# Mutations of a nanobody modelled against ComFB

Target, the competence protein ComFB from Gammaproteobacteria: MILDNIHNHFENLVCEEIQRYQAKQGKTFSDHALEDVACLALNHLPARYVRHSVDIAFYLTPKEHADMDQQVSDAVAVAFDLVVLHPHQD

Starting nanobody (both chains are numbered sequentially, without an antibody scheme): QVQLVESGGRLVQTGGSLRLSCAASGDTLSDYHVGWFRQAPGKEREFVAAIEAKDGETYYADSVAGRFTISRDNAKNTVALQMNSLKPEDTAIYYCAAHDPRRYRGGIHYWGQGTQVTVSS

Predicted starting complex, target first:
Amino acid sequence: MILDNIHNHFENLVCEEIQRYQAKQGKTFSDHALEDVACLALNHLPARYVRHSVDIAFYLTPKEHADMDQQVSDAVAVAFDLVVLHPHQD
Amino acid sequence: QVQLVESGGRLVQTGGSLRLSCAASGDTLSDYHVGWFRQAPGKEREFVAAIEAKDGETYYADSVAGRFTISRDNAKNTVALQMNSLKPEDTAIYYCAAHDPRRYRGGIHYWGQGTQVTVSS
Repeated sequence: MILDNIHNHFENLVCEEIQRYQAKQGKTFSDHALEDVACLALNHLPARYVRHSVDIAFYLTPKEHADMDQQVSDAVAVAFDLVVLHPHQD
Repeated sequence: QVQLVESGGRLVQTGGSLRLSCAASGDTLSDYHVGWFRQAPGKEREFVAAIEAKDGETYYADSVAGRFTISRDNAKNTVALQMNSLKPEDTAIYYCAAHDPRRYRGGIHYWGQGTQVTVSS
């Protein structure tokens, strides 16, 4: 189907930022907590659908890349704060 | 880590052709998205062409489409830019650039030092 070969680039950025955040804090979180963080972060980010990462890596300016990275950093940090304060009940 | 070294830049006449080469060391270029950017004096660096990791799909800026061709030689671990029908506005420093598709943050991760292309009337 036509959607099989596209993805939201912010998914990749959020996943990478979650790993970076955990490394920076010296902590690991459960899979469920990380899934909650990813959902919260992605729901605060705009959609950026692409076929390939080359569409982003090469076509955006350094400022546009920095702005995207900052949006992701902020969204992930807020998401971790929310998950820590309001842990999801399984 | 990959290190990138460009070569082939020189003075050419309008309408001429030139082939730039980007040689890599430290890693395998076919694992990276690789491309060319250029920067004219007083202007921002602009995208020229790219070739995708693995699959080798190619991409071109509108200003060079049909005139430039990017290609990869896996045996030599190089990426080349064939530039035909050169115009004075193609005058710039040309940079080889690489993006590791396993690292999404930051866009371009590795840059060469650049090679000067000058197109005279």

All structures and binding outcomes described here are computed predictions, not measurements.

Design 1. The nanobody's His99, a CDR3 residue resting against target Ala57 and Phe58, is mutated to Glu. The design is predicted to bind worse than the starting sequence, which remains the running best. Its placement is uncertain, but a carboxylate plausibly suits these nonpolar neighbours poorly.

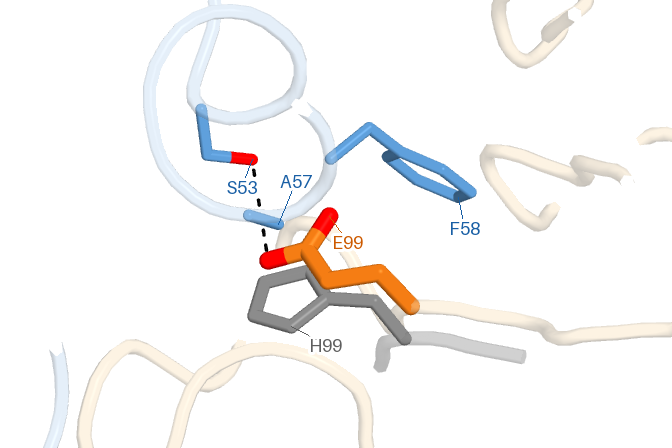
His99 to Glu near target Ser53, Ala57 and Phe58, with the old side chain gray, the new one orange and target residues blue. These views use one predicted model apiece and draw its polar contacts as dashes; the description keeps to bonds found in a majority of the models.

Design 2. His99 to Asn is paired with Arg103 to Ser, at a CDR3 position that only grazes target Glu16. The pair is predicted to bind better and becomes the running best. Asn99 keeps the histidine's contacts without adding charge, and Ser103 hydrogen-bonds to Glu16. Nearby, the nanobody's Arg105 gains a salt bridge and a hydrogen bond with target Asp69. Either mutation could account for the improvement.

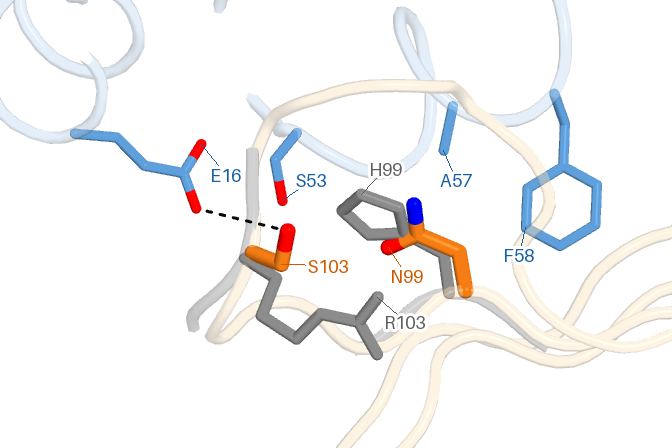
His99 to Asn and Arg103 to Ser, with target Glu16, Ala57 and Phe58.

Design 3. Tyr59 in the nanobody's CDR2, which lies against target Val54, becomes Asn. The calculation strongly disfavors this design and cannot place it reliably. Losing the ring may leave Val54 poorly covered in this background.

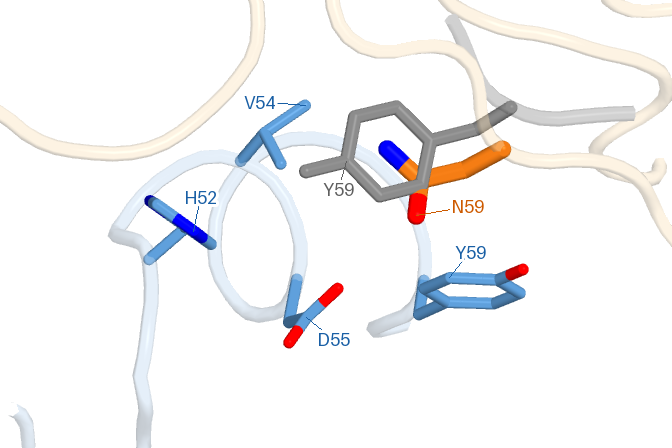
Nanobody Tyr59 to Asn, with target His52, Val54, Asp55 and Tyr59.

Design 4. Val34 to Tyr in CDR1, Glu52 to Pro in CDR2 and Arg105 to Lys are made together. Val34 skims target Phe58, Glu52 hydrogen-bonds to target His52, and Arg105 forms salt bridges with target Glu17 and Asp69. The design is predicted to bind much more weakly, with no dependable arrangement. Added bulk, a constrained backbone or the lost guanidinium group could each contribute.

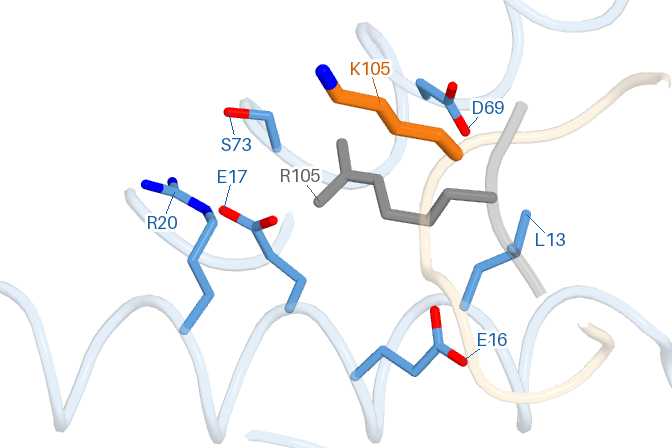
Arg105 to Lys, with target Glu16, Glu17, Arg20 and Asp69.

Design 5. Gly35 in CDR1, at the edge of target Phe58, is replaced by Leu. This mutation is predicted to be severely damaging. The resulting complex is uncertain, but leucine probably crowds the space that the phenyl ring occupies.

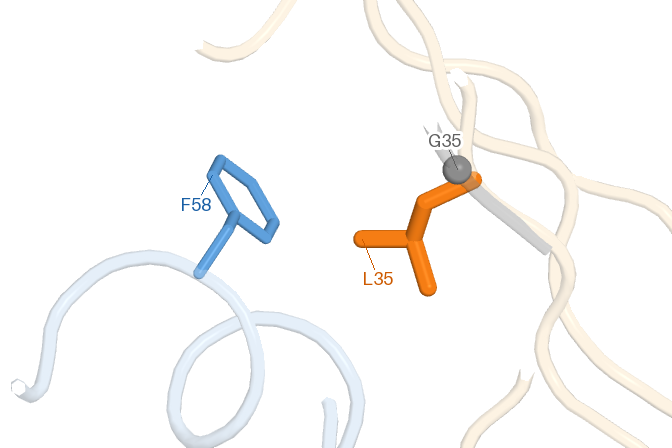
Gly35 to Leu beside target Phe58.

Design 6. Gly106 in CDR3, whose backbone hydrogen-bonds to target Asp69, is changed to Ser. Binding is predicted to be far worse, and the model settles on no clear geometry. The loop may need glycine's backbone freedom or small size to make this approach.

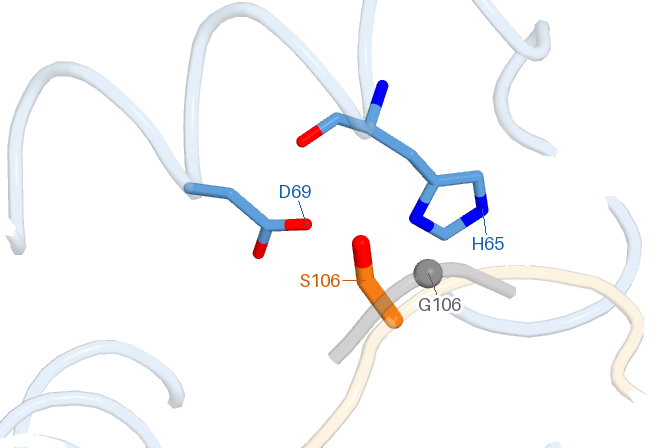
Gly106 to Ser laid onto the earlier design's pose, with target His65 and Asp69.

Design 7. Arg102 to His accompanies Arg105 to Pro in CDR3. Arg102 brushes target Glu16, while Arg105 hydrogen-bonds to Glu16 through its backbone and pairs with Glu17 and Asp69. The combination is heavily disfavored by the calculation, and its position is unresolved. Proline lacks both a backbone NH and a charge, making it a likely cause, although the two mutations are not separated.

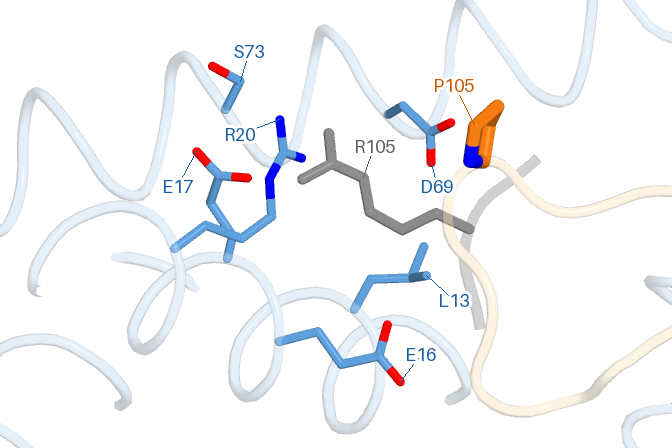
Arg105 to Pro, with target Glu16, Glu17, Arg20 and Asp69.

Design 8. Ala50 in CDR2, which contacts target Phe58, becomes Lys. The design is predicted to bind far more weakly and yields no trustworthy complex. A long, charged side chain may be hard to fit among the present neighbours, which include the nanobody's Tyr59.

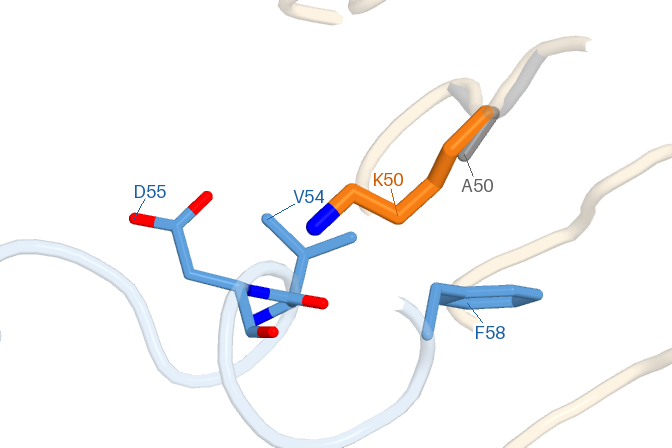
Ala50 to Lys laid onto the earlier design's pose, with target Val54, Asp55 and Phe58.

Design 9. CDR3 receives Ala97 to Pro, Tyr104 to Asn and Ile108 to Val. Ala97 lightly touches target Phe58, Ile108 sits against it, and Tyr104 covers target His9, Asn12 and Leu13. Together the mutations are predicted to be very damaging, with no reliable placement. Smaller side chains could weaken both contact patches, and proline could distort the base of the loop.

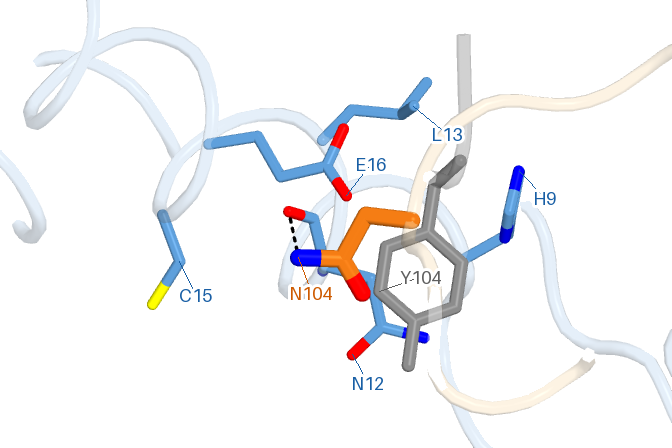
Tyr104 to Asn, with target His9, Asn12, Leu13 and Glu16.

Design 10. This design combines Asp55 to Ser in the nanobody's CDR2 with Asn99 to His and Gly106 to Ser. Asp55 has no persistent target contact, Asn99 meets target Ala57 and Phe58, and Gly106 bonds to target Asp69. Much worse binding is predicted, in an uncertain orientation. Ser106 alone has a similar effect in design 6, so little can be inferred about the other two mutations.

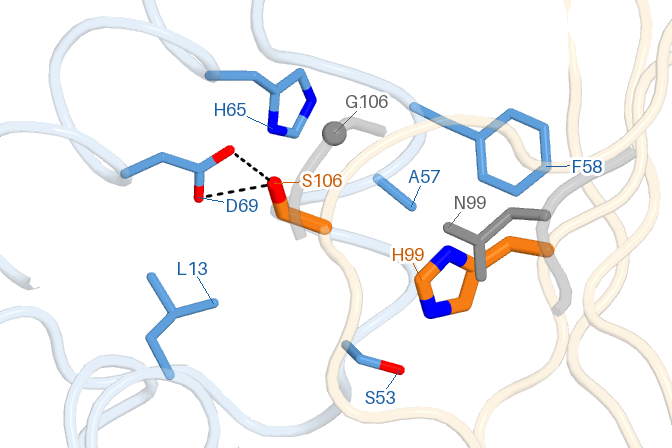
Asn99 to His and Gly106 to Ser, with target Ala57, Phe58, His65 and Asp69.

Design 11. Ala50 to Lys, Tyr59 to Asn and Arg102 to Lys are introduced together, replacing nanobody residues that contact target Phe58, Val54 and, marginally, Glu16, respectively. The combination is predicted to bind more tightly and becomes the running best. Lys50 lies along Val54 and Phe58 and forms a salt bridge with target Asp55. Asn59 only grazes the target's Tyr59, and Lys102 remains at the fringe of Glu16. The gain comes despite lost hydrogen bonds from the nanobody's His33 and Arg105, and despite its Glu52 now lying near the like charge of target Asp55.

Lys50 and Asn59 are each strongly disfavored alone, so they may compensate for one another: removing the tyrosine could make room for lysine, which takes over the Val54 contact. A contribution from Lys102 cannot be excluded.

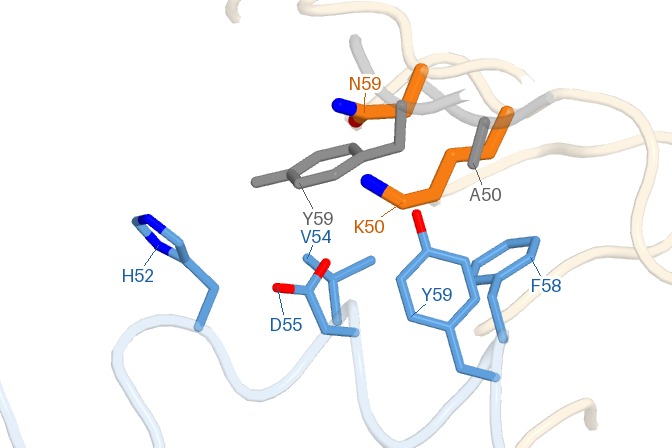
Nanobody Ala50 to Lys and Tyr59 to Asn, with target Val54, Asp55, Phe58 and Tyr59.

Design 12. Gly107 in CDR3, in slight contact with target Ala57 and His65, is mutated to Ile. The calculation strongly disfavors the mutation and gives no clear binding mode. A branched side chain probably crowds this close approach or restricts the loop.

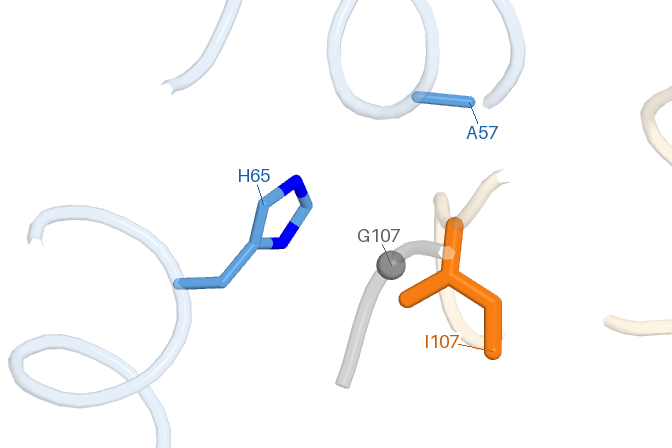
Gly107 to Ile between target Ala57 and His65.

Design 13. Gly35 to Ala, Tyr104 to Phe and Gly106 to Asp are combined. Gly35 borders target Phe58, Tyr104 contacts target His9, Asn12 and Ser53, and Gly106 bonds to target Asp69. The design is predicted to bind far worse and cannot be positioned with confidence. Asp106 would both replace a sensitive glycine and bring negative charge toward Asp69, but the other mutations may share responsibility.

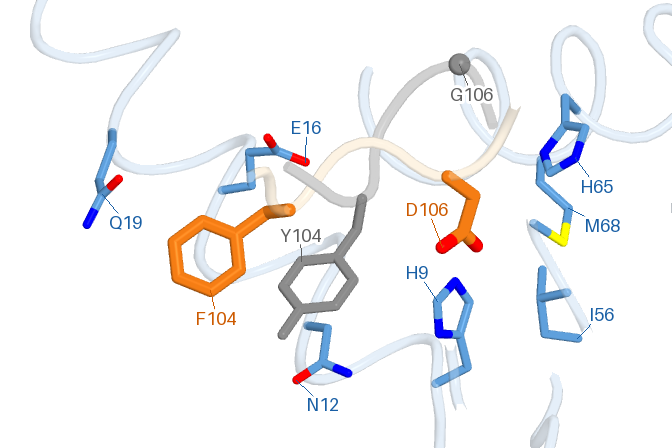
Tyr104 to Phe and Gly106 to Asp laid onto the earlier design's pose, with target His9, Asn12, Glu16 and His65.

Design 14. Glu52 to Lys joins Gly107 to Gln and Ile108 to Glu. Glu52 rests on target Val54 near Asp55, Gly107 skims target Ala57 and His65, and Ile108 contacts target Phe58. The set is predicted to be highly damaging, leaving the complex poorly defined. Any relief of charge repulsion at position 52 may be outweighed by bulk at 107 and a carboxylate against Phe58.

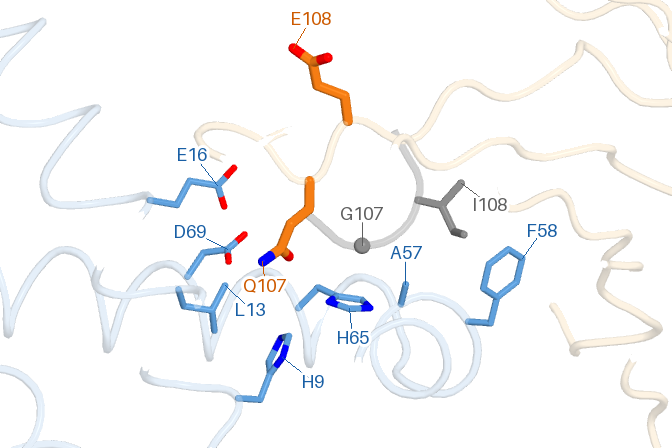
Gly107 to Gln and Ile108 to Glu laid onto the earlier design's pose, with target Ala57, Phe58 and His65.

Design 15. Ser103, which hydrogen-bonds to target Glu16, becomes Val. The mutation is predicted to be advantageous and is carried into the running best. Val103 makes only marginal contact with Glu16, so the hydrogen bond appears dispensable. The contacts do not explain the gain.

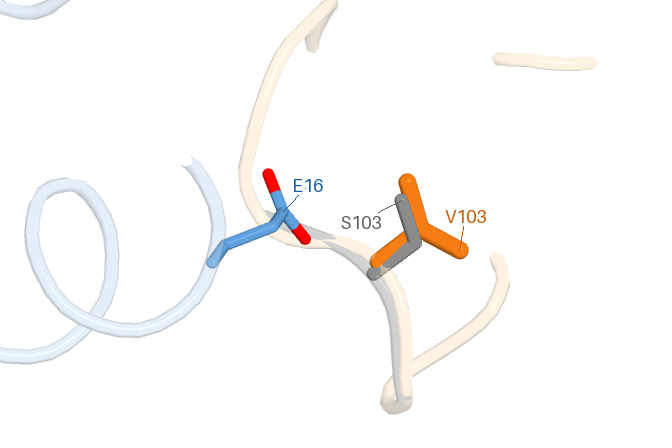
Ser103 to Val beside target Glu16.

Design 16. Gly106, still bonded through its backbone to target Asp69, is replaced by Gln. The design is predicted to bind much more weakly. This is despite Gln106 hydrogen-bonding to target His9, Asp69 and the backbone of His65, and touching Met68. As with Ser and Asp, a side chain here may disturb the fit of the loop, at a cost that added contacts do not repay.

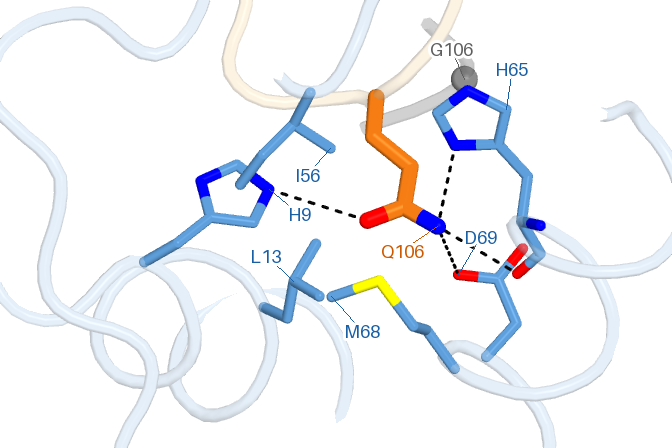
Gln106 with target His9, His65, Met68 and Asp69, with the previous nanobody laid onto the new pose.

The best design overall is design 15, which differs from the start by Ala50 to Lys, Tyr59 to Asn, His99 to Asn, Arg102 to Lys and Arg103 to Val. It is predicted to bind far better than the starting nanobody, with moderate confidence in the modelled interface.

Final sequence: QVQLVESGGRLVQTGGSLRLSCAASGDTLSDYHVGWFRQAPGKEREFVAKIEAKDGETNYADSVAGRFTISRDNAKNTVALQMNSLKPEDTAIYYCAANDPKVYRGGIHYWGQGTQVTVSS

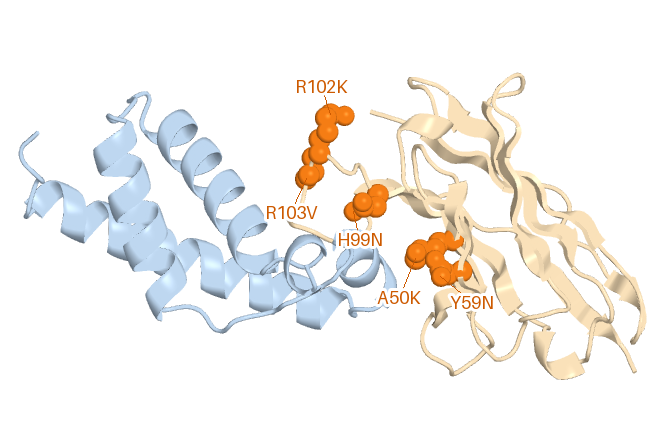
The whole final complex, with the target pale blue, the nanobody pale orange and side chains that differ from the start as orange spheres.

The predictions favor a binder that encloses the helical patch around target Phe58, here with His33, framework Phe37 and Phe47, Lys50, Asn99 and Ile108. The ring appears to need mostly aromatic or aliphatic surroundings, with room left at position 35 and a neutral residue at 99. Lysine at 50 can cover target Val54 and pair with target Asp55, but it is favored only in combination with Asn59 and Lys102.

On the second patch, the favored CDR3 lays the ring of Tyr104 against target His9, Asn12 and Leu13. The backbones of Tyr104 and Arg105 hydrogen-bond to target Glu16, and that of Gly106 to target Asp69, while position 103 does better with Val than with Ser. Tyr104, Arg105 and Ile108 are worth retaining, although they are only ever mutated alongside other residues. The calculations argue most clearly against replacing Gly106 or Gly107, adding bulk at 35, placing an acid at 99, or introducing Lys50 or Asn59 alone.